Nanobody design against the restriction alleviation protein Lar

Target, Lar from Actinomycetes (possibly a single domain): MTAGYKCPVCGYPGLTELPRTNEGGGSYEICWSCGFEFGVTDDDRGYTYDEWRAMWVERGMPWDSGSLHPKPEGWDPQGQLADL

Starting nanobody, numbered sequentially along the chain: QVQLVESGGGLVQPGGSLRLSCAASGSISKYSVTGWYRQAPGKQRELVAHISYSGNTNYADSVKGRFTISRDNAKNTVYLQMNSLKPEDTAVYYCNELDLDLVGGGRGNSDLYISWGQGTQVTVSS

Predicted starting complex, target first:
Amino acid sequence: MTAGYKCPVCGYPGLTELPRTNEGGGSYEICWSCGFEFGVTDDDRGYTYDEWRAMWVERGMPWDSGSLHPKPEGWDPQGQLADL
Amino acid sequence: QVQLVESGGGLVQPGGSLRLSCAASGSISKYSVTGWYRQAPGKQRELVAHISYSGNTNYADSVKGRFTISRDNAKNTVYLQMNSLKPEDTAVYYCNELDLDLVGGGRGNSDLYISWGQGTQVTVSS
Repeated sequence: MTAGYKCPVCGYPGLTELPRTNEGGGSYEICWSCGFEFGVTDDDRGYTYDEWRAMWVERGMPWDSGSLHPKPEGWDPQGQLADL
Repeated sequence: QVQLVESGGGLVQPGGSLRLSCAASGSISKYSVTGWYRQAPGKQRELVAHISYSGNTNYADSVKGRFTISRDNAKNTVYLQMNSLKPEDTAVYYCNELDLDLVGGGRGNSDLYISWGQGTQVTVSS
């Protein structure tokens, strides 16, 4: 069951945790759509949400989680971004 | 901000081909994606294909192997080559362009610009 939090990077609506806790740390969840890992991609590797989004867009907005987590039927990454 | 003009639609018999063009005026950044969508009467608009500035493509399952999206960055134009057309492909085809503006962006607040063309009719009928 999807918790329904929106990924602030790519707009994917299926995060199970908020990206940041009230204590300020990352959730360590990896967005299945864009691959951003909250607390790692930002805090440890230094990417902003905007930088990762731009790289994901330049790569053609691939569904990151591939065989482990199936892409939603009719997935429209541009429409996903428009809902941000 | 980009203005988009589609062309190349028309009437064609099943099995035929058409080439749609989406010509952009204005500046195109490397953080842009051009998509082709279609909408048949009474249906929701659906993604057909998209192509990033650098040429990475994606296709709806219903058109894989029959349609090819490509771009000519010197002309600021994206093409949709449609082969083996079927009556089910009848729709108004729209191009759009999604562009990210990183200058003003922040967490969850990036400047996202989407421009749509006016649409071009494709009719596949005997």

Every structure and binding effect described here is predicted by computation, not measured.

Candidate 1. Leu98Met, Ser110Pro and Ile114Leu change CDR3, where Leu98 rests against target Gln78 and Leu81, Ser110 hydrogen-bonds to target Arg53, and Ile114 contacts target Ala82. In predicted binding, the variant underperforms the starting design. No reliable pose emerges. Proline removes a hydroxyl and constrains the loop, which may matter, but the mutations cannot be judged separately.

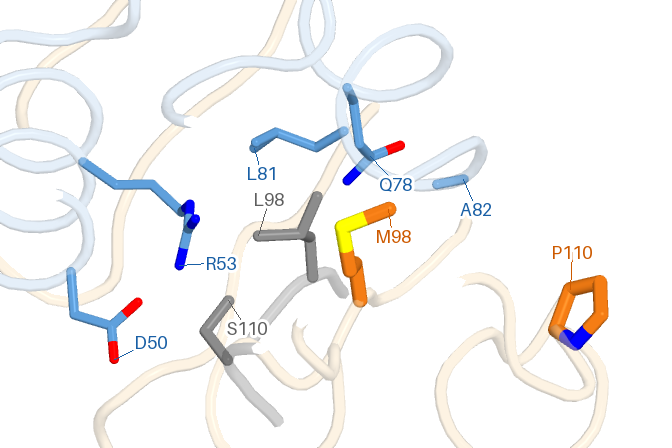
Leu98Met and Ser110Pro near target Arg53, Gln78 and Leu81, with old side chains gray, new ones orange and target residues blue. Each close-up shows one of several predicted models, with close polar atoms joined by dashes; the text goes by what most predictions agree on, which may be fewer bonds.

Candidate 2. Thr34Lys and Asn96Arg alter a CDR1 residue that grazes target Gln78 and a CDR3 residue that hydrogen-bonds to it. With both introduced, we see much looser predicted binding, and the nanobody cannot be placed with confidence. Long, positively charged side chains may crowd the space around that glutamine.

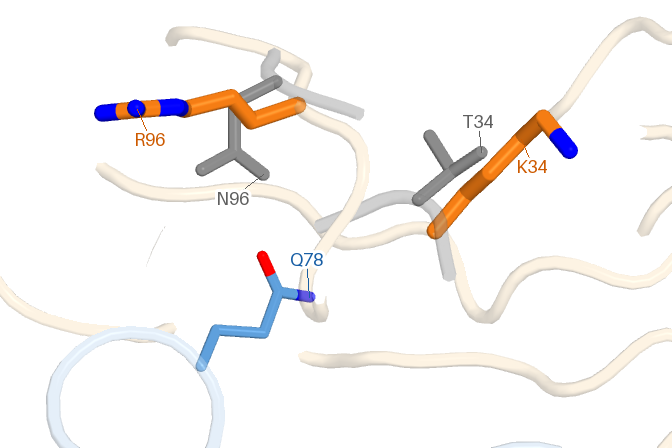
Asn96Arg and Thr34Lys near target Gln78, overlaid on the earlier pose.

Candidate 3. Asp99Ser and Gly108Ser replace CDR3 residues with no stable target contact. The pair is classified as affinity-enhancing in the prediction and becomes the best design so far. Ser99 still has no steady partner and Ser108 only brushes target Asp50, but framework Tyr37 now packs against and hydrogen-bonds to target Gln78. The benefit may be indirect, through loop shape or one less negative charge facing an acidic target.

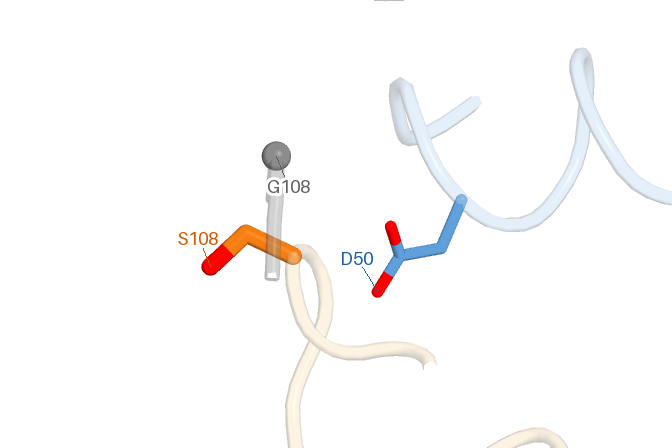
Gly108Ser near target Asp50, with the old binder overlaid on the new pose.

Candidate 4. Asn96Glu and Leu102Ile are both in CDR3. Asn96 now touches target Gln78 only lightly, and Leu102 lies against target Ala54. The predicted binding verdict is unfavorable relative to candidate 3. The pose changes, and neither new residue holds a contact. Glutamate may be unwelcome near the acidic target, or isoleucine's branching may fit poorly against the helix.

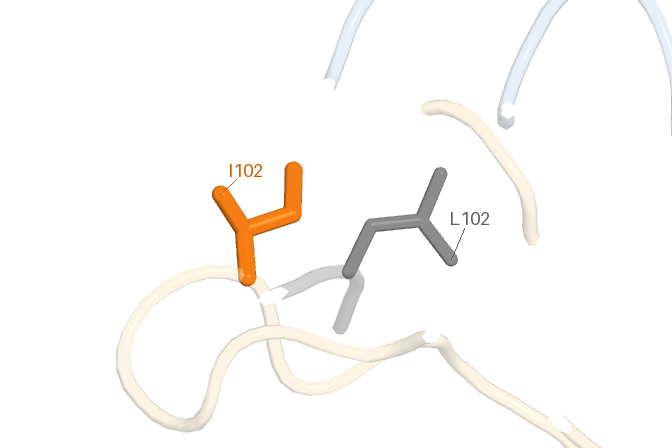
Leu102Ile, with the old binder overlaid on the new pose and no target residue close enough to draw.

Candidate 5. Lys30Gly and Tyr31Gly remove side chains from CDR1, where Lys30 grazes target Glu58 and Tyr31 covers target Ala54 and Glu58. Against the best design so far, the variant shows a predicted loss in affinity. The glycines barely reach the target. Binder Tyr37 and Ser54 also lose their hydrogen bonds to target Gln78 and Glu58, and Ile114 leaves target Ala82. Losing the aromatic ring while loosening the loop plausibly unsettles the wider interface.

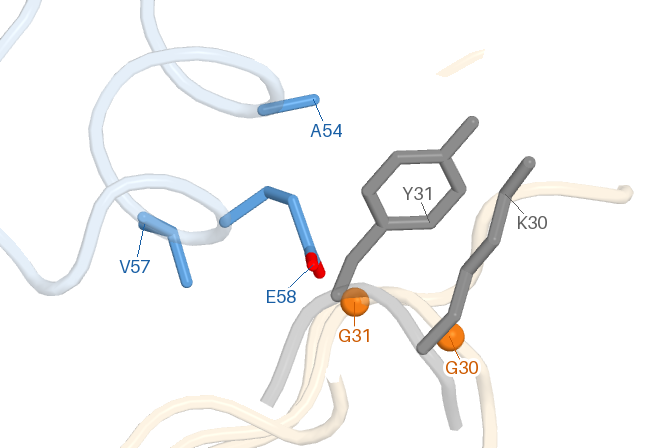
Tyr31Gly and Lys30Gly near target Ala54, Val57 and Glu58.

Candidate 6. Leu112Ile changes a CDR3 residue in marginal contact with target Leu81 and Ala82. The variant's predicted binding outperforms the best design so far, and the mutation is kept. Ile112 packs against target Leu81 and Leu84, while binder Val33 replaces Tyr37 in packing against target Gln78. This lone mutation preserves size and hydrophobicity, so isoleucine's shape probably suits the leucine patch better.

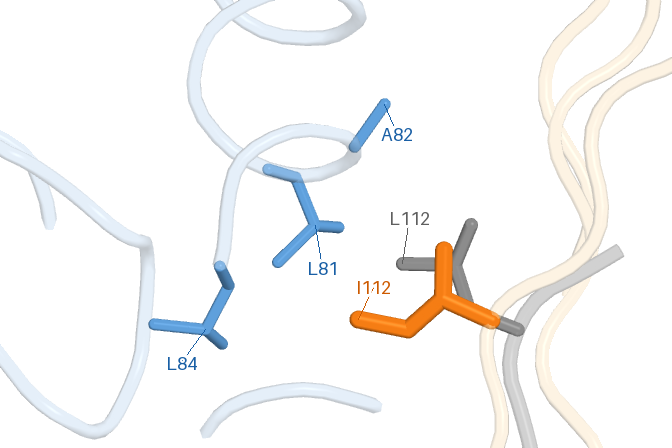
Leu112Ile near target Leu81, Ala82 and Leu84.

Candidate 7. Ser52Tyr and Ser54Lys replace CDR2 serines that hydrogen-bond to the backbone of target Glu58, and Arg107Lys changes a CDR3 residue lying against target Tyr49. Introducing them gives far looser predicted binding than candidate 6, with no trustworthy pose. Small hydroxyl side chains can approach a backbone closely, so bulk in CDR2 is a likely problem, although Lys107 may contribute.

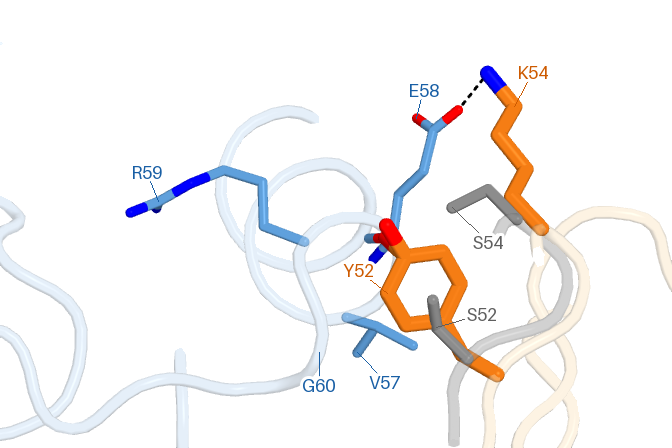
Ser52Tyr and Ser54Lys near target Val57, Glu58, Arg59 and Gly60.

Candidate 8. His50Thr and Ser52Lys both sit in CDR2. His50 hydrogen-bonds to the backbone of target Gly60 and contacts target Pro77, while Ser52 bonds to the backbone of target Glu58. The prediction classifies the pair as strongly affinity-reducing. The pose is uncertain. Threonine may be too short to do histidine's job, and lysine too long for serine's space.

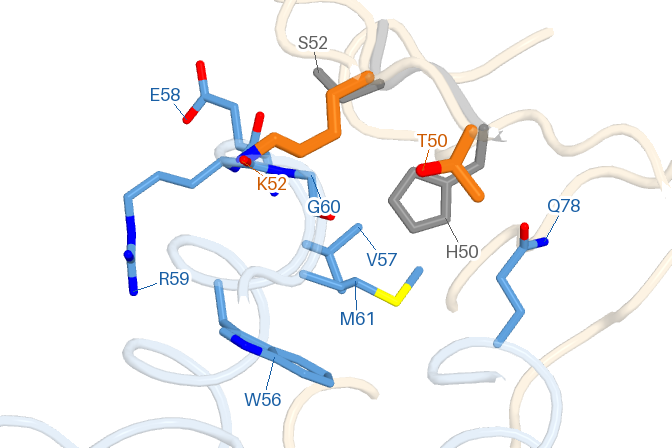
Ser52Lys and His50Thr near target Glu58, Gly60 and Met61, overlaid on the earlier pose.

Candidate 9. Ser52Lys is now paired with Ile112Leu, replacing the CDR2 serine bonded to target Glu58 and the CDR3 isoleucine against target Leu81 and Leu84. The modelled binding verdict is strongly unfavorable, and no dependable pose is found. Earlier designs hold a pose with Leu112, so Lys52 is the likelier cause, even with binder His50 intact.

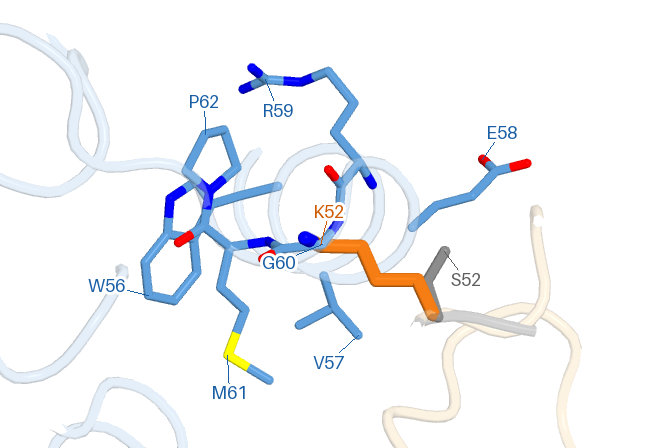
Ser52Lys near target Val57, Glu58 and Gly60, overlaid on the earlier pose.

Candidate 10. Gly106Arg and Ile114Leu alter CDR3 residues that respectively skim target Asp50 and rest on target Ala82. Compared with candidate 6, the variant shows a predicted gain in affinity, and both mutations carry forward. Arg106 finds no steady partner, and Leu114 keeps the Ala82 contact.

Elsewhere, binder His50 gains a hydrogen bond to target Gln78, Leu98 reaches target Ala82, and Arg107 meets target Ala54. Binder Ser52 and Asn56 lose their bonds to the target Glu58 backbone, and Val33 leaves target Val57. The interface appears to resettle, but the contacts do not show which mutation helps.

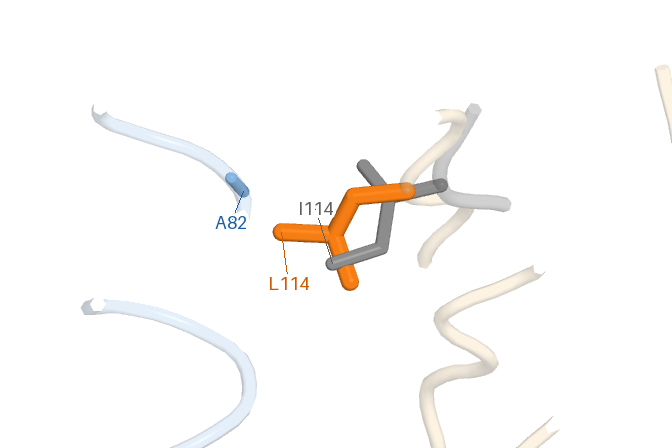
Ile114Leu beside target Ala82.

Candidate 11. His50Arg changes the CDR2 residue touching target Pro77 and bonded to target Gln78. Leu98Pro changes the CDR3 residue nestled among target Met61, Gln78, Leu81 and Ala82. Predicted binding falls far below the best design so far, with no credible pose. Arginine may overfill the histidine site, while proline would shrink a central hydrophobic contact and could distort the backbone.

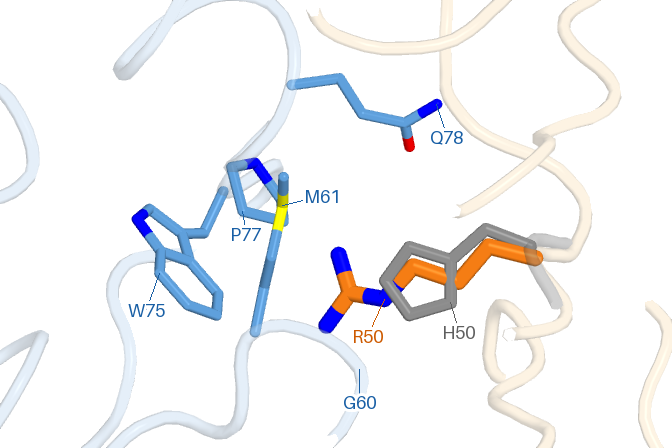
His50Arg near target Gly60, Pro77 and Gln78, overlaid on the earlier pose.

Candidate 12. Asn56Tyr, Asn109Gln and Ser110Thr come together. In CDR2, Asn56 packs against target Arg59 and hydrogen-bonds to its backbone. In CDR3, Asn109 and Ser110 graze target Asp50, with Ser110 also brushing target Arg53. With these mutations we see tighter predicted binding than in candidate 10, and all are kept.

Thr110 packs against target Asp50, bonds to it through both backbone and side chain, and hydrogen-bonds to target Arg53. Tyr56 retains the Arg59 packing without the hydrogen bond, Gln109 remains peripheral, and binder Ser108 loses contact with target Glu51. Threonine's branching may hold its hydroxyl in a useful orientation, though its contribution is not isolated.

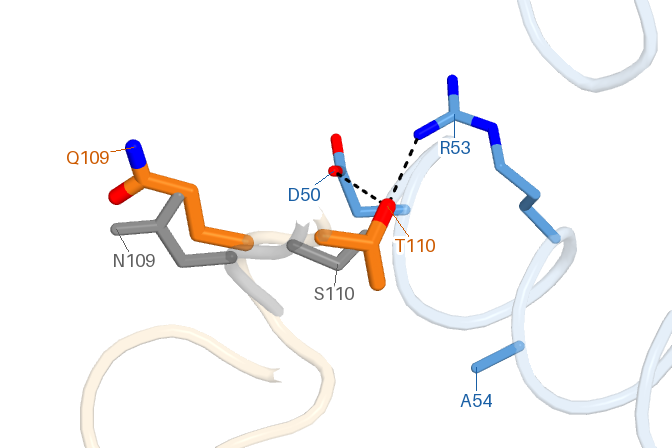
Ser110Thr and Asn109Gln near target Asp50, Arg53 and Ala54.

Candidate 13. Ser32Leu in CDR1 and Ser52His in CDR2 replace serines that lightly touch target Val57, with Ser52 also near target Glu58 and Gly60. The pair is classified as strongly affinity-reducing in the prediction, relative to candidate 12. No convincing pose results. Ser52 has already lost its hydrogen bond, so limited room is a plausible explanation, and Leu32 may add to the crowding.

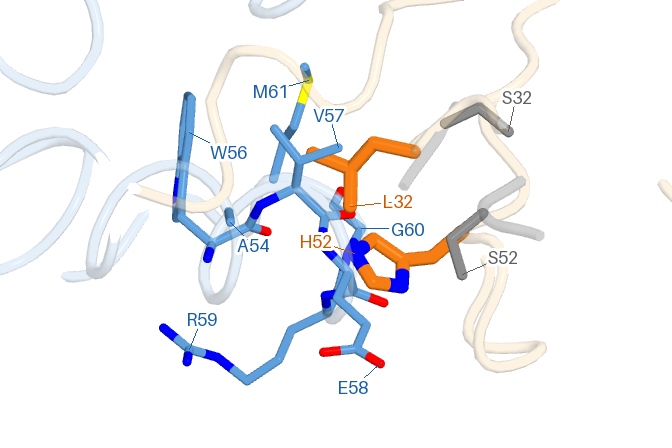
Ser52His and Ser32Leu near target Val57, Glu58 and Gly60, overlaid on the earlier pose.

Candidate 14. Gly35Pro changes a CDR1 residue just touching target Gln78, and Ser54Gly changes the CDR2 serine bonded to the target Glu58 backbone. The computed binding verdict is strongly unfavorable, and the binder's placement is unresolved. Proline may disrupt a strand of the nanobody fold, while glycine cannot supply serine's hydroxyl.

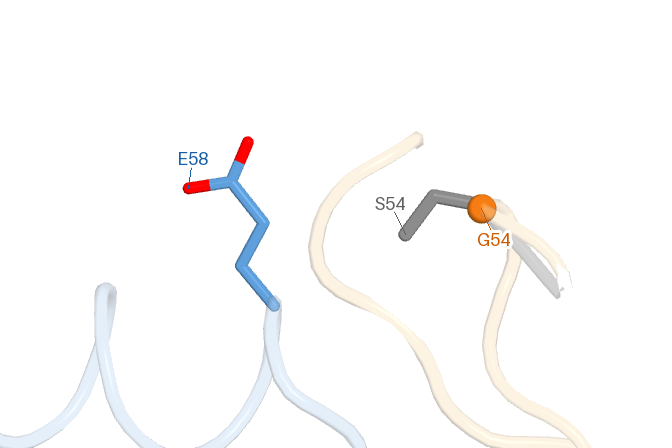
Ser54Gly near target Glu58, overlaid on the earlier pose.

Candidate 15. Val103Ile lengthens a CDR3 side chain that has no lasting target contact. The variant shows essentially no change in predicted affinity and is not adopted. Ile103 also lacks a steady partner, so the extra carbon probably has nothing on the target to pack against.

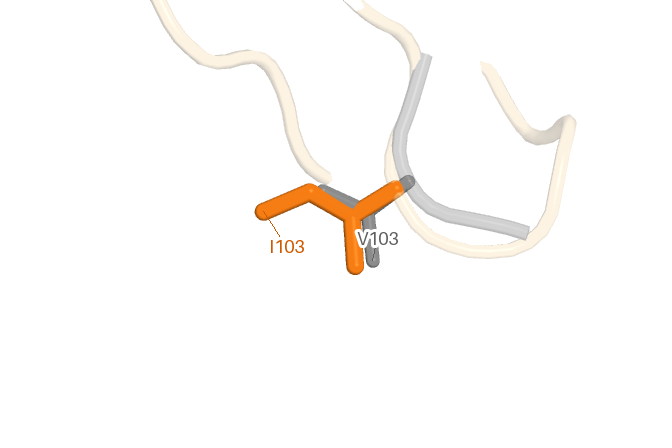
Val103Ile, with no target residue close enough to draw.

Candidate 16. Arg107Met and Thr110Tyr alter CDR3. Arg107 now forms a salt bridge with target Glu58, packs against target Glu51 and Ala54, and shares a backbone hydrogen bond with Glu51. Thr110 bonds to target Asp50 and Arg53. In predicted binding, the variant greatly underperforms the best design so far.

Met107 moves to target Trp52, Met55 and Trp56, with a backbone bond to target Asp64, and Tyr110 only skims a different patch around target Arg45. Binder Tyr31, His50 and Asn96 lose their contacts with target Ala54, Pro77 and Gln78, respectively. Removing the charge and the compact hydroxyl probably frees the loop from its polar site, and the new hydrophobic contacts do not appear to compensate.

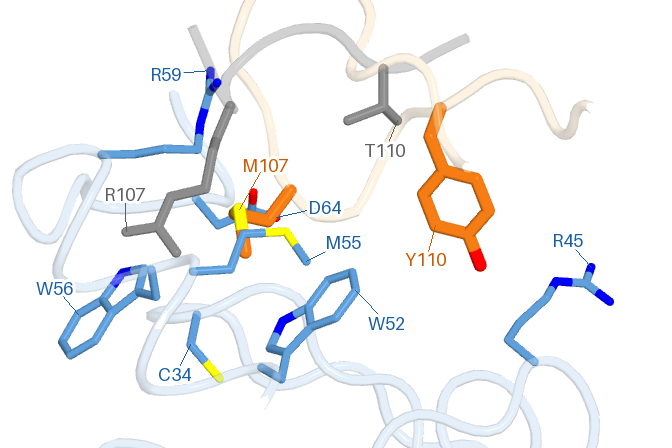
Arg107Met and Thr110Tyr near target Arg45, Trp52, Met55 and Trp56, with the old binder overlaid on the new pose.

The best design overall is candidate 12, carrying Asn56Tyr, Asp99Ser, Gly106Arg, Gly108Ser, Asn109Gln, Ser110Thr, Leu112Ile and Ile114Leu. Its predicted binding is far better than the starting design's, and its interface is modelled with confidence.

Final sequence: QVQLVESGGGLVQPGGSLRLSCAASGSISKYSVTGWYRQAPGKQRELVAHISYSGYTNYADSVKGRFTISRDNAKNTVYLQMNSLKPEDTAVYYCNELSLDLVGGRRSQTDIYLSWGQGTQVTVSS

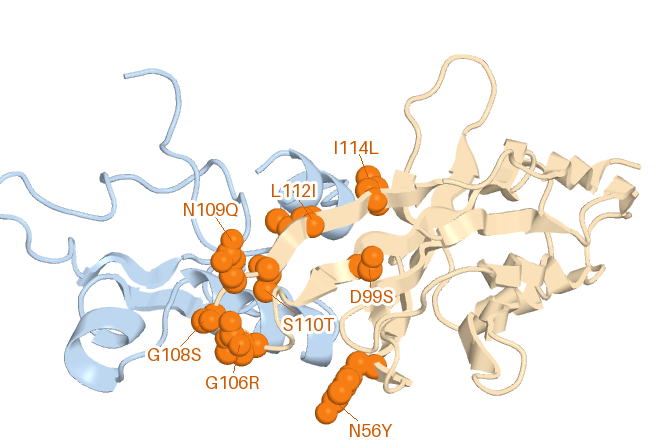
The final complex, with the target pale blue, the binder pale orange and side chains that differ from the start as orange spheres.

The predictions favor a binder that spans two helical patches of Lar. Along the target stretch from Asp50 to Arg59, they favor a small hydroxyl residue, Thr110, for target Asp50 and Arg53, and a positive one, Arg107, for target Glu58. Binder Tyr31 and Leu100 cover target Ala54 and its neighbors, Ser54 bonds to the Glu58 backbone, and Tyr56 rests on target Arg59.

On target Met61 and the patch from Gln78 to Leu84, the predictions favor aliphatic side chains: binder Val33, Leu98, Ile112 and Leu114. The preference for isoleucine over leucine at 112 is the only improvement traced to a single mutation. Hydrogen bonds border this packing, with binder His50 and Asn96 meeting target Gln78, His50 also reaching the target Gly60 backbone, Tyr37 meeting target Asp76, and Asn58 meeting target Lys71.

The predictions disfavor bulk at binder position 52, charge at 96, replacing His50 or Ser54, stripping CDR1 side chains, proline at 35, 98 or 110, and trading Arg107 and Thr110 for more hydrophobic residues. These cautions all come from combined mutations, so the role of each single position remains an inference.